Designing a minibinder against a HIT family protein from Salinisphaera sp.

The chemical problem at this site was a mixed surface: greasy side chains lay among acidic and basic ones, bordered by loops with exposed backbone. A binder had to cover the nonpolar part without burying polar groups unpaired. All structures and outcomes here were model predictions, and experiments might show different effects on binding.

Target sequence: MTPPVRIAPIVLYPEPTPMDINEQLLADCHMLGSLERASVLLHRNASVGWLILVVDTAAIDWHQLDDDEHARVAAQVRALSRFVANEFEADKLNVATLGNQVAQMHIHIIARHRNDPCWPRPVWGNLDQSSDYSATMIATLRDRLVGELGLETAGLA

Starting binder: NEERRHDFLSAFRNLFIIVRHEQKDISEEQLAAMRENKRRSIEAAERRDEEGARRYFDRFMRLVDTDSEAVREYAREAQEELESVFRRQ

Folding the sequences together gives this model.
């Protein structure tokens, strides 16, 4: 007796996948997770709290975003700014886009403190020492972003 | 030196992030006391007040009530950075 062996196709329901992110950003940062058509990165320099929102768009600058993209990105930046300010107990935020080296649209959200290593200068060109985060801290920040902003982390384990 | 004080600030802020994540049932009063002792310890280190920096760090740690290995690791690192602020050349 040869029973038919019919294995149903494995149905892989797509999990949220990270967007394609520029290699330099991934070299400089830890991937924390995704928001709607965006990724959230943590800059490796642990001396300042520094998140980066990478936008899944063909645009390279703000003025190129259509109205719906602009509204979504602005809301994401505001929510991340609140998180960064509260979590790192910032005296001030620096929120900026530069893009001269990496054209993929990404927005820096940086907690600044009056006694951080380069106050009052911007971090670019003035933040030399690099002390990375532990795996435990990265997991902790990721978990808090899940709870506060609904960050998606499927596919990162 | 000044870099050592920045390293202490960063280590202490990371410690407090971990404590808030790992320790259950922190009251608003305890949270406020933790924050105040952290602030005072960092300010004392900025003034080169070694006894003050240690005293407020110790007061912060007395409010920490958890068996978390992560908290112990970060507390050790913050303690080491605090000591390095005052180590002589």
């Amino acid at each position: 007796m040869t029973p038919p062996v019919r294995i149903a196709p494995i149905v892989l329901y797509p999990e949220p996948t990270p967007m394609d992110i520029n290699e330099q950003l991934l070299a400089d940062c830890h991937m924390l997770g995704s928001l709607e058509r965006a990724s959230v990165l943590l800059h490796r320099n642990a001396s300042v709290g520094w998140l980066i929102l990478v936008v899944d768009t063909a645009a390279i600058d703000w003025h190129q975003l259509d109205d719906d993209e602009h509204a979504r990105v602005a809301a994401q930046v505001r929510a991340l700014s609140r998180f960064v300010a509260n979590e790192f107990e910032a005296d001030k935020l620096n929120v900026a886009t530069l893009g001269n080296q990496v054209a993929q649209m990404h927005i820096h959200i940086i907690a600044r403190h009056r006694n951080d290593p380069c106050w009052p200068r911007p971090v670019w060109g003035n933040l030399d020492q690099s002390s990375d985060y532990s795996a435990t801290m990265i997991a902790t920040l990721r978990d808090r972003l899940v709870g506060e902003l609904g960050l998606e982390t499927a596919g990162l384990a | 030196n000044e870099e050592r004080r920045h390293d202490f600030l960063s280590a202490f802020r990371n410690l407090f992030i971990i404590v808030r994540h790992e320790q259950k049932d922190i009251s608003e009063e305890q949270l406020a006391a933790m924050r105040e002792n952290k602030r005072r310890s960092i300010e004392a280190a900025e003034r080169r007040d070694e006894e003050g920096a240690r005293r407020y760090f110790d007061r912060f740690m007395r409010l920490v009530d958890t068996d978390s290995e992560a908290v112990r690791e970060y507390a050790r690192e913050a303690q080491e950075e605090l000591e390095s602020v005052f180590r002589r050349q």

The starting design laid its first helix across the target's Phe88, Met137 and Thr140. Its second helix reached target Glu89, and its fourth met Ser134 and Met137. A script chose the mutations, all in the binder, and each candidate was compared with the baseline, the best design up to that point.

1. Ile18Trp replaced a first-helix residue that rested against the target's Met137 and Thr140. Given this mutation, the binder was predicted to bind far worse. The complex no longer had a reliable modelled arrangement. The indole was probably too bulky for a spot where two helices met closely, and Ile18 stayed.

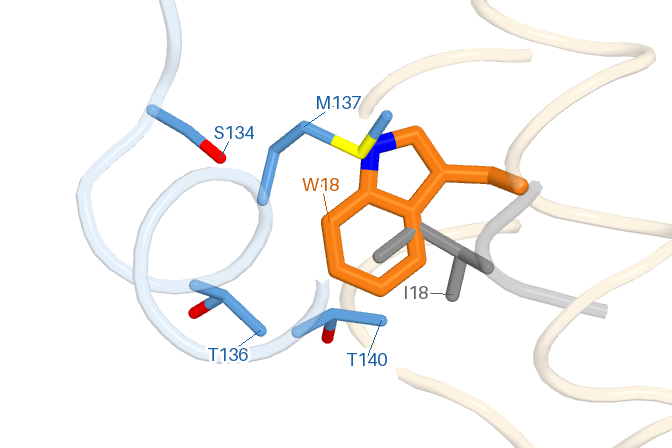
Ile18Trp beside target Thr136, Met137 and Thr140, with the old side chain in gray, the new one in orange and target residues in blue. Only one of the repeated predictions is pictured each time, with dashes for its possible hydrogen bonds; the text goes by what most predictions agree on, which may be fewer bonds.

2. Glu43Asp shortened a second-helix side chain that had no consistent contact with the target. This candidate outperformed the baseline in the prediction and replaced it. Asp43 kept the negative charge and only grazed target Asn115, too little contact to explain the gain.

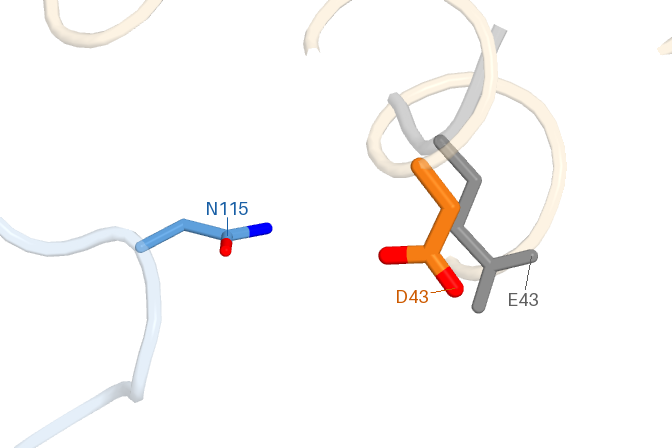
Glu43Asp with target Asn115.

3. Leu9Phe put an aromatic ring where the first helix leaned on target Asn115. The mutation made no real difference to predicted binding, so Leu9 stayed. The ring also reached target His113 and Asp116, and binder Ser10 and Arg13 gained hydrogen bonds to the target's Ser47 backbone. However, binder His6 and Arg20 lost backbone hydrogen bonds to target Asn115 and Asn86, respectively, so gains and losses may have cancelled.

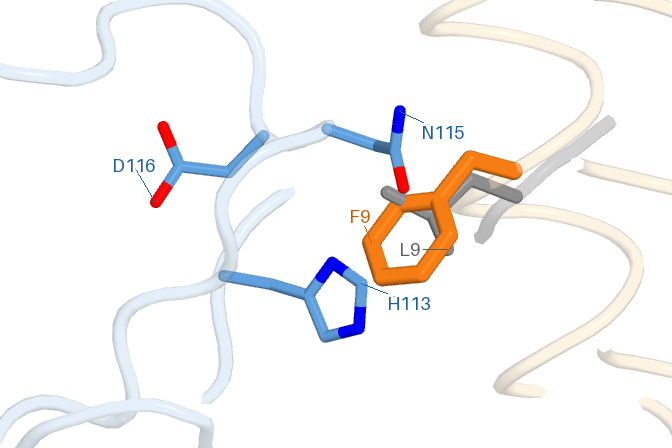
Leu9Phe with target His113, Asn115 and Asp116.

4. Arg20Lys changed a first-helix residue that hydrogen-bonded to the backbone of target Asn86 and Glu87. Against the baseline, predicted binding was stronger, and Lys20 was carried forward. It kept the Glu87 bond despite sitting near the like-charged target Arg144, while binder Ile17 gained contact with target Leu141. The slimmer side chain may have let the helix settle more snugly onto the nonpolar patch.

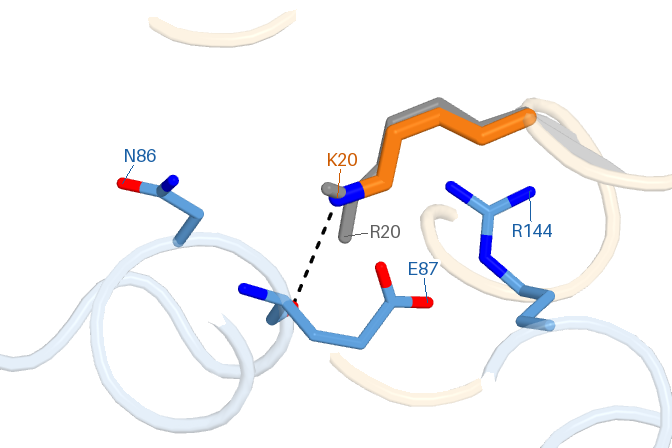
Arg20Lys with target Asn86, Glu87 and Arg144.

5. Arg35Lys altered a second-helix residue that lay against target Glu89 and formed a salt bridge with it. The candidate roughly matched the baseline in computed binding and was not adopted. Lys35 still touched Glu89 but lost the bridge. That pairing may have been worth little, perhaps because binder Lys38 also offered Glu89 a positive charge.

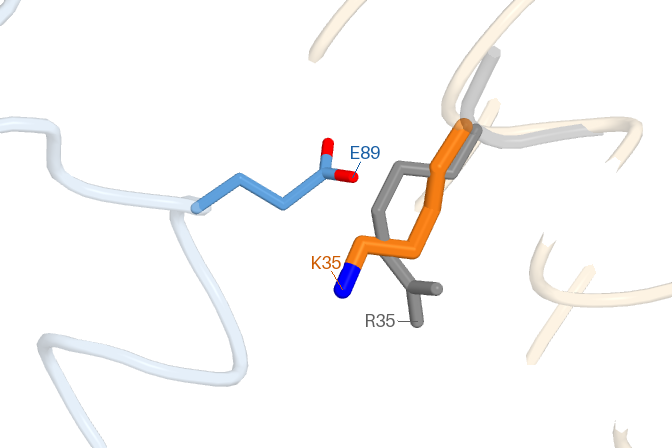
Arg35Lys with target Glu89.

6. Leu9Phe came up again, now alongside Lys20, with the leucine still resting on target Asn115. With the ring in this background, the binder was expected to bind worse, and Leu9 stayed. Phe9 touched target His113 and Asn115, and binder Glu46 gained a hydrogen bond to Asn115, but binder Ile17 lost target Leu141. The ring may have shifted the helix and undone packing that arrived with Lys20, which would explain why it had cost nothing earlier.

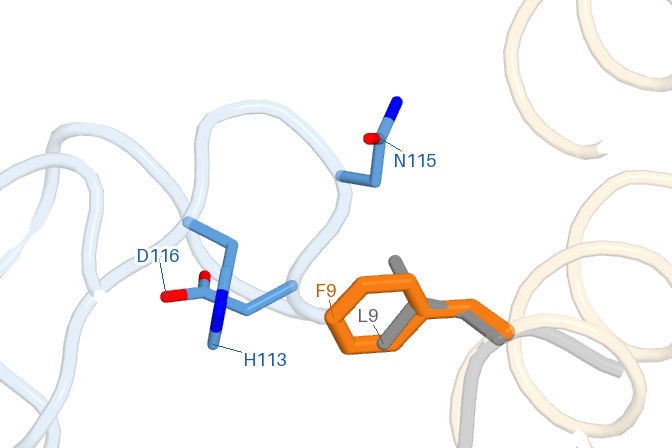
Leu9Phe in the Lys20 background, with target His113, Asn115 and Asp116.

7. Arg13Leu replaced a first-helix side chain that lay on target Phe88 and hydrogen-bonded to the target's Ala46 backbone. The candidate fell far below the baseline in predicted binding and was dropped. Leu13 still met Phe88 but could not make the hydrogen bond. Binder Ile17 also lost target Leu141, and binder Lys20 traded its bond to target Glu87 for a salt bridge with Glu89. Arginine apparently did two jobs, covering the ring with its stem and anchoring the loop with its tip.

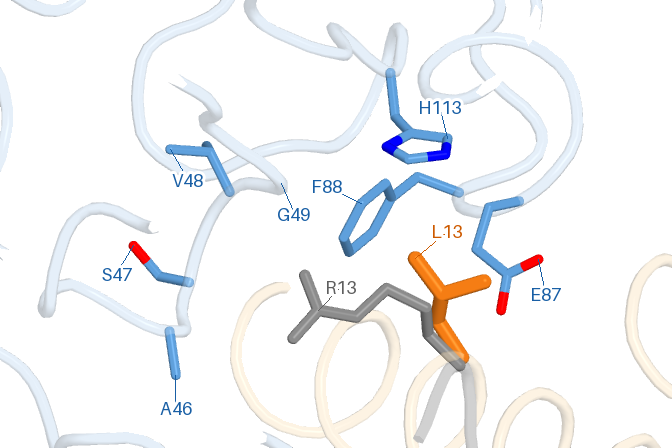
Arg13Leu with target Ala46, Ser47, Phe88 and His113.

8. Val19Ala trimmed a first-helix residue with no lasting target contact. The mutation made predicted binding much worse, so Val19 stayed. Ala19 did not engage the target either, yet binder Ile17 lost target Glu87 and Leu141, and binder Lys20 lost its Glu87 hydrogen bond. New bonds to the target's Ser47 backbone did not compensate. The valine may have supported the binder's own fold, holding its neighbors in place.

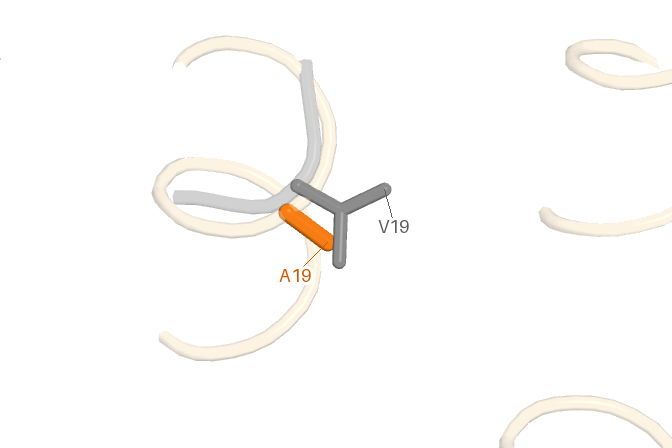
Val19Ala, with no target residue close enough to be drawn.

9. Ile17Lys introduced a charge where the isoleucine nestled among target Glu87, Phe88, Met137 and Leu141. Relative to the baseline, predicted binding was far weaker, and Ile17 was kept. No trustworthy bound arrangement emerged. Burying an ammonium group in this largely nonpolar hollow would probably cost more in lost hydration than nearby Glu87 could repay.

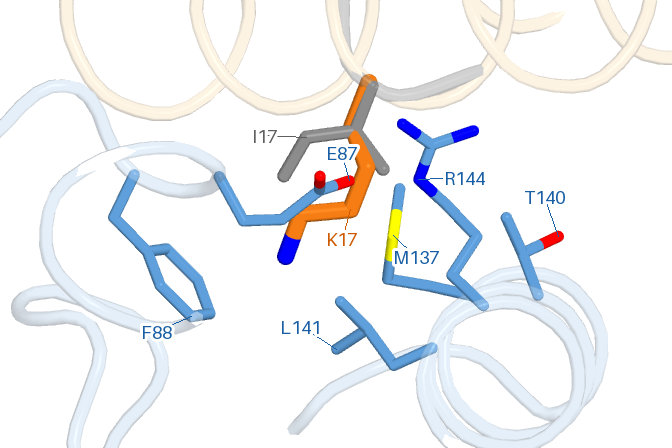
Ile17Lys laid onto the earlier design's pose, with target Glu87, Phe88, Met137 and Leu141.

10. Ser10Ala, Asn14Ser and Ile17Val came together in the first helix. Ser10 had brushed target Ala46 and Ser47, Asn14 had rested on Met137, and Ile17 had filled the hollow just described. This candidate underperformed the baseline by a wide computed margin and was discarded. Ala10 only grazed Ala46, Ser14 only grazed Met137, and Val17 kept Glu87 and Met137 but lost Phe88 and Leu141. Smaller side chains likely left the interface underfilled, though no single mutation could be blamed.

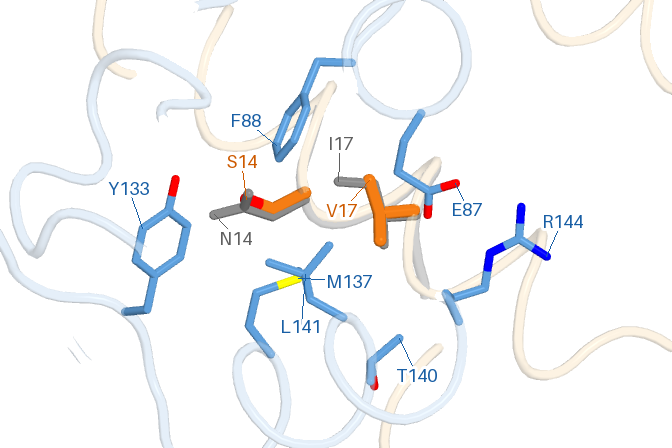
Ile17Val and Asn14Ser with target Phe88, Tyr133, Met137 and Leu141.

11. His6Tyr, Asp43Glu and Tyr74Leu changed three different helices. His6 had touched target Pro117 and hydrogen-bonded to the Asn115 backbone, Asp43 had grazed Asn115, and Tyr74 had lain on Met137 while hydrogen-bonding to Ser134. With all three mutations, the binder was expected to bind much worse, and none was kept. Tyr6 and Leu74 preserved the packing but lost the hydrogen bonds, while Glu43 made no regular contact. Those losses plausibly mattered, but the candidate also reversed an earlier gain, and the effects could not be separated.

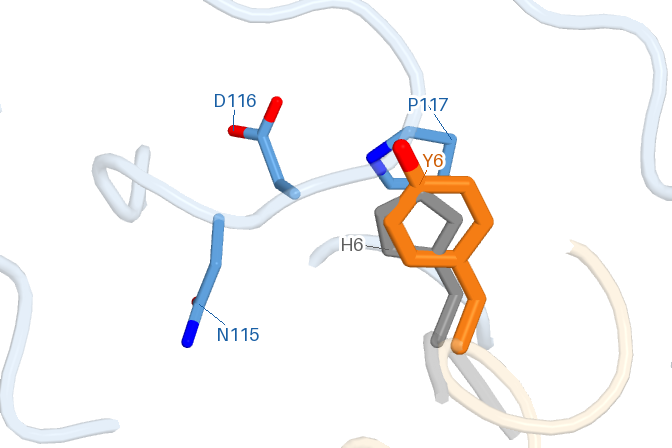
His6Tyr with target Asn115, Asp116 and Pro117.

12. His21Arg lengthened a first-helix residue whose ring lay against target Thr140, Asp143 and Arg144. The candidate was predicted to trail the baseline badly and was set aside. Its placement on the target was too uncertain to read contacts from. A long cation may have fitted poorly here and been repelled by Arg144, despite the neighboring aspartate.

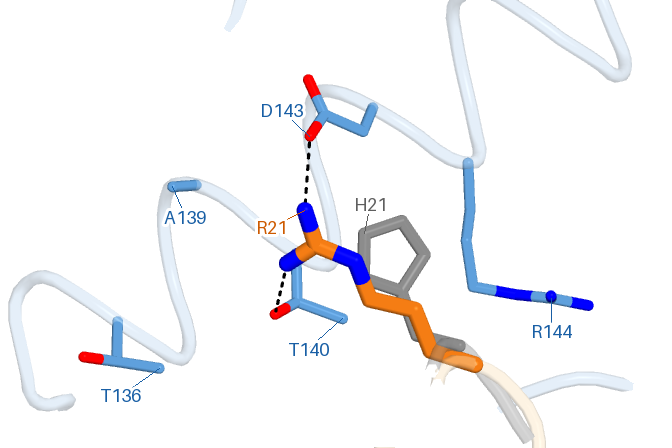
His21Arg with target Thr140, Asp143 and Arg144.

13. His21Gln offered a neutral amide in place of the same ring on target Thr140, Asp143 and Arg144. This mutation made computed binding far worse, so His21 remained. Gln21 touched Thr140 and hydrogen-bonded to Arg144, but no longer packed against Asp143 or Arg144. Since both replacements fared poorly, charge was unlikely to be the whole story, and the compact, flat imidazole probably mattered for its shape.

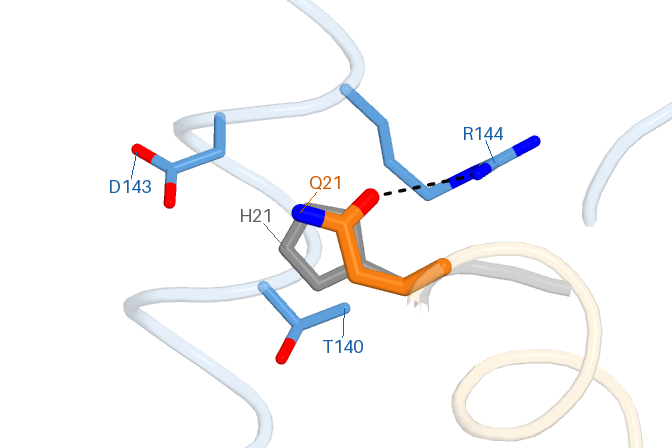
His21Gln with target Thr140, Asp143 and Arg144.

14. Asn14Gly removed the side chain that sat on target Met137. Compared with the baseline, predicted binding was weaker, and Asn14 stayed. Gly14 hardly reached the methionine, and nearby hydrogen bonds rearranged, with binder Arg13 moving from the target's Ala46 backbone to His113. Lost coverage of Met137 was a likely cost, as was glycine's tendency to loosen a helix.

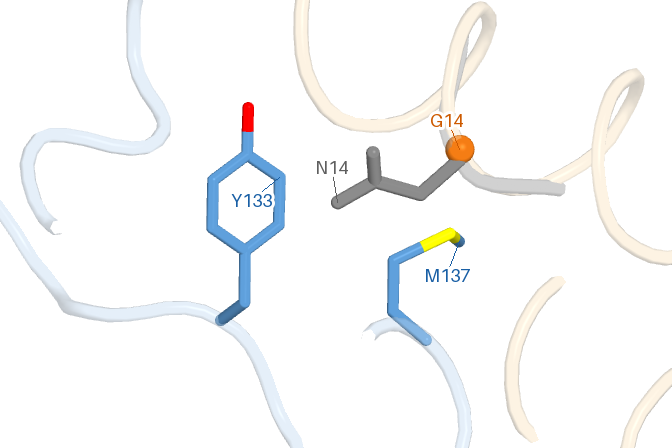
Asn14Gly with target Tyr133 and Met137.

15. Lys38Arg and Glu46Asp in the second helix came with Arg48Leu in the following loop. Lys38 had formed a salt bridge with target Glu89, Glu46 had rested on target Asn115, and Arg48 had made no steady contact. The candidate was predicted to outbind the baseline by a large margin, and all three mutations were carried forward. Arg38 lay against Glu89 without the bridge, Asp46 hydrogen-bonded to Asn115, and Leu48 stayed off the target. Binder Lys20 gained a salt bridge to Glu89 and a bond to the Asn86 backbone, and lost its close charge encounter with Arg144, while binder Leu9 reached target Asp116. Better polar pairing probably helped, but no mutation could be credited alone.

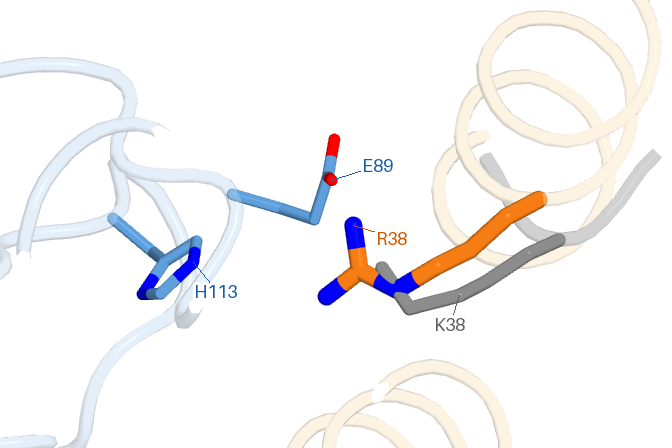
Lys38Arg with target Glu89 and His113.

16. Asn14Thr put a β-branched side chain where the asparagine met target Met137. Given this mutation, the binder was expected to bind worse, so Asn14 was retained. Thr14 still touched Met137, but binder Ile18 lost its contact there. Taken with the glycine result, this suggested that asparagine's shape let it cover the methionine without disturbing its neighbor.

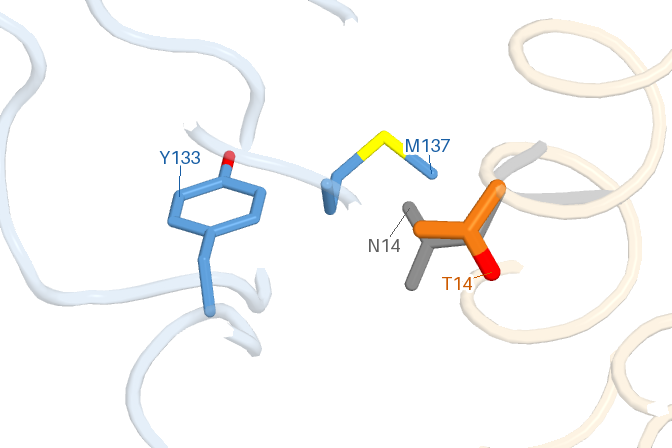
Asn14Thr with target Tyr133 and Met137.

The best design overall was candidate 15, carrying Arg20Lys, Lys38Arg, Glu43Asp, Glu46Asp and Arg48Leu. It was predicted to bind far better than the starting design, with a confidently modelled interface.

Final binder: NEERRHDFLSAFRNLFIIVKHEQKDISEEQLAAMRENRRRSIDAADRLDEEGARRYFDRFMRLVDTDSEAVREYAREAQEELESVFRRQ

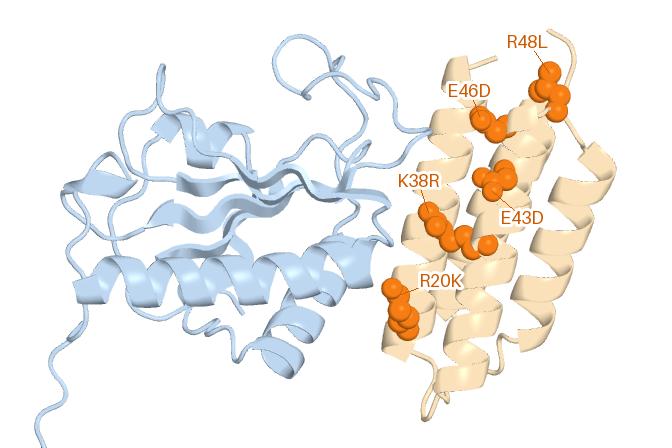
The whole final complex, with the target in pale blue, the binder in pale orange and side chains that differ from the start as orange spheres.

What the predictions favored against this target was a closely fitted first helix. At its center, binder Ile17 covered target Phe88, Met137 and Leu141, and Ile18 covered Met137 and Thr140, both positions suiting medium-sized nonpolar side chains. Around them, the predictions preferred asparagine at binder position 14 against Met137, a histidine ring at 21 against Thr140 and Arg144, and arginine at 13 to span Phe88 and the Ala46 backbone.

At the edges, they favored lysine at binder position 20, pairing with target Glu89 and the Asn86 and Glu87 backbone, and leucine at 9 against the loop around Asn115. Arginine and lysine served about equally at 35, and aspartate beat glutamate at 43 for unclear reasons. Binder Arg38, Asp46, Leu48 and Tyr74 belonged to the best design but were never tested singly.

The predictions argued against a large ring at binder position 18, a buried positive charge at 17, a purely nonpolar side chain at 13, flexible replacements for His21, and trimming Val19, which mattered without touching the target.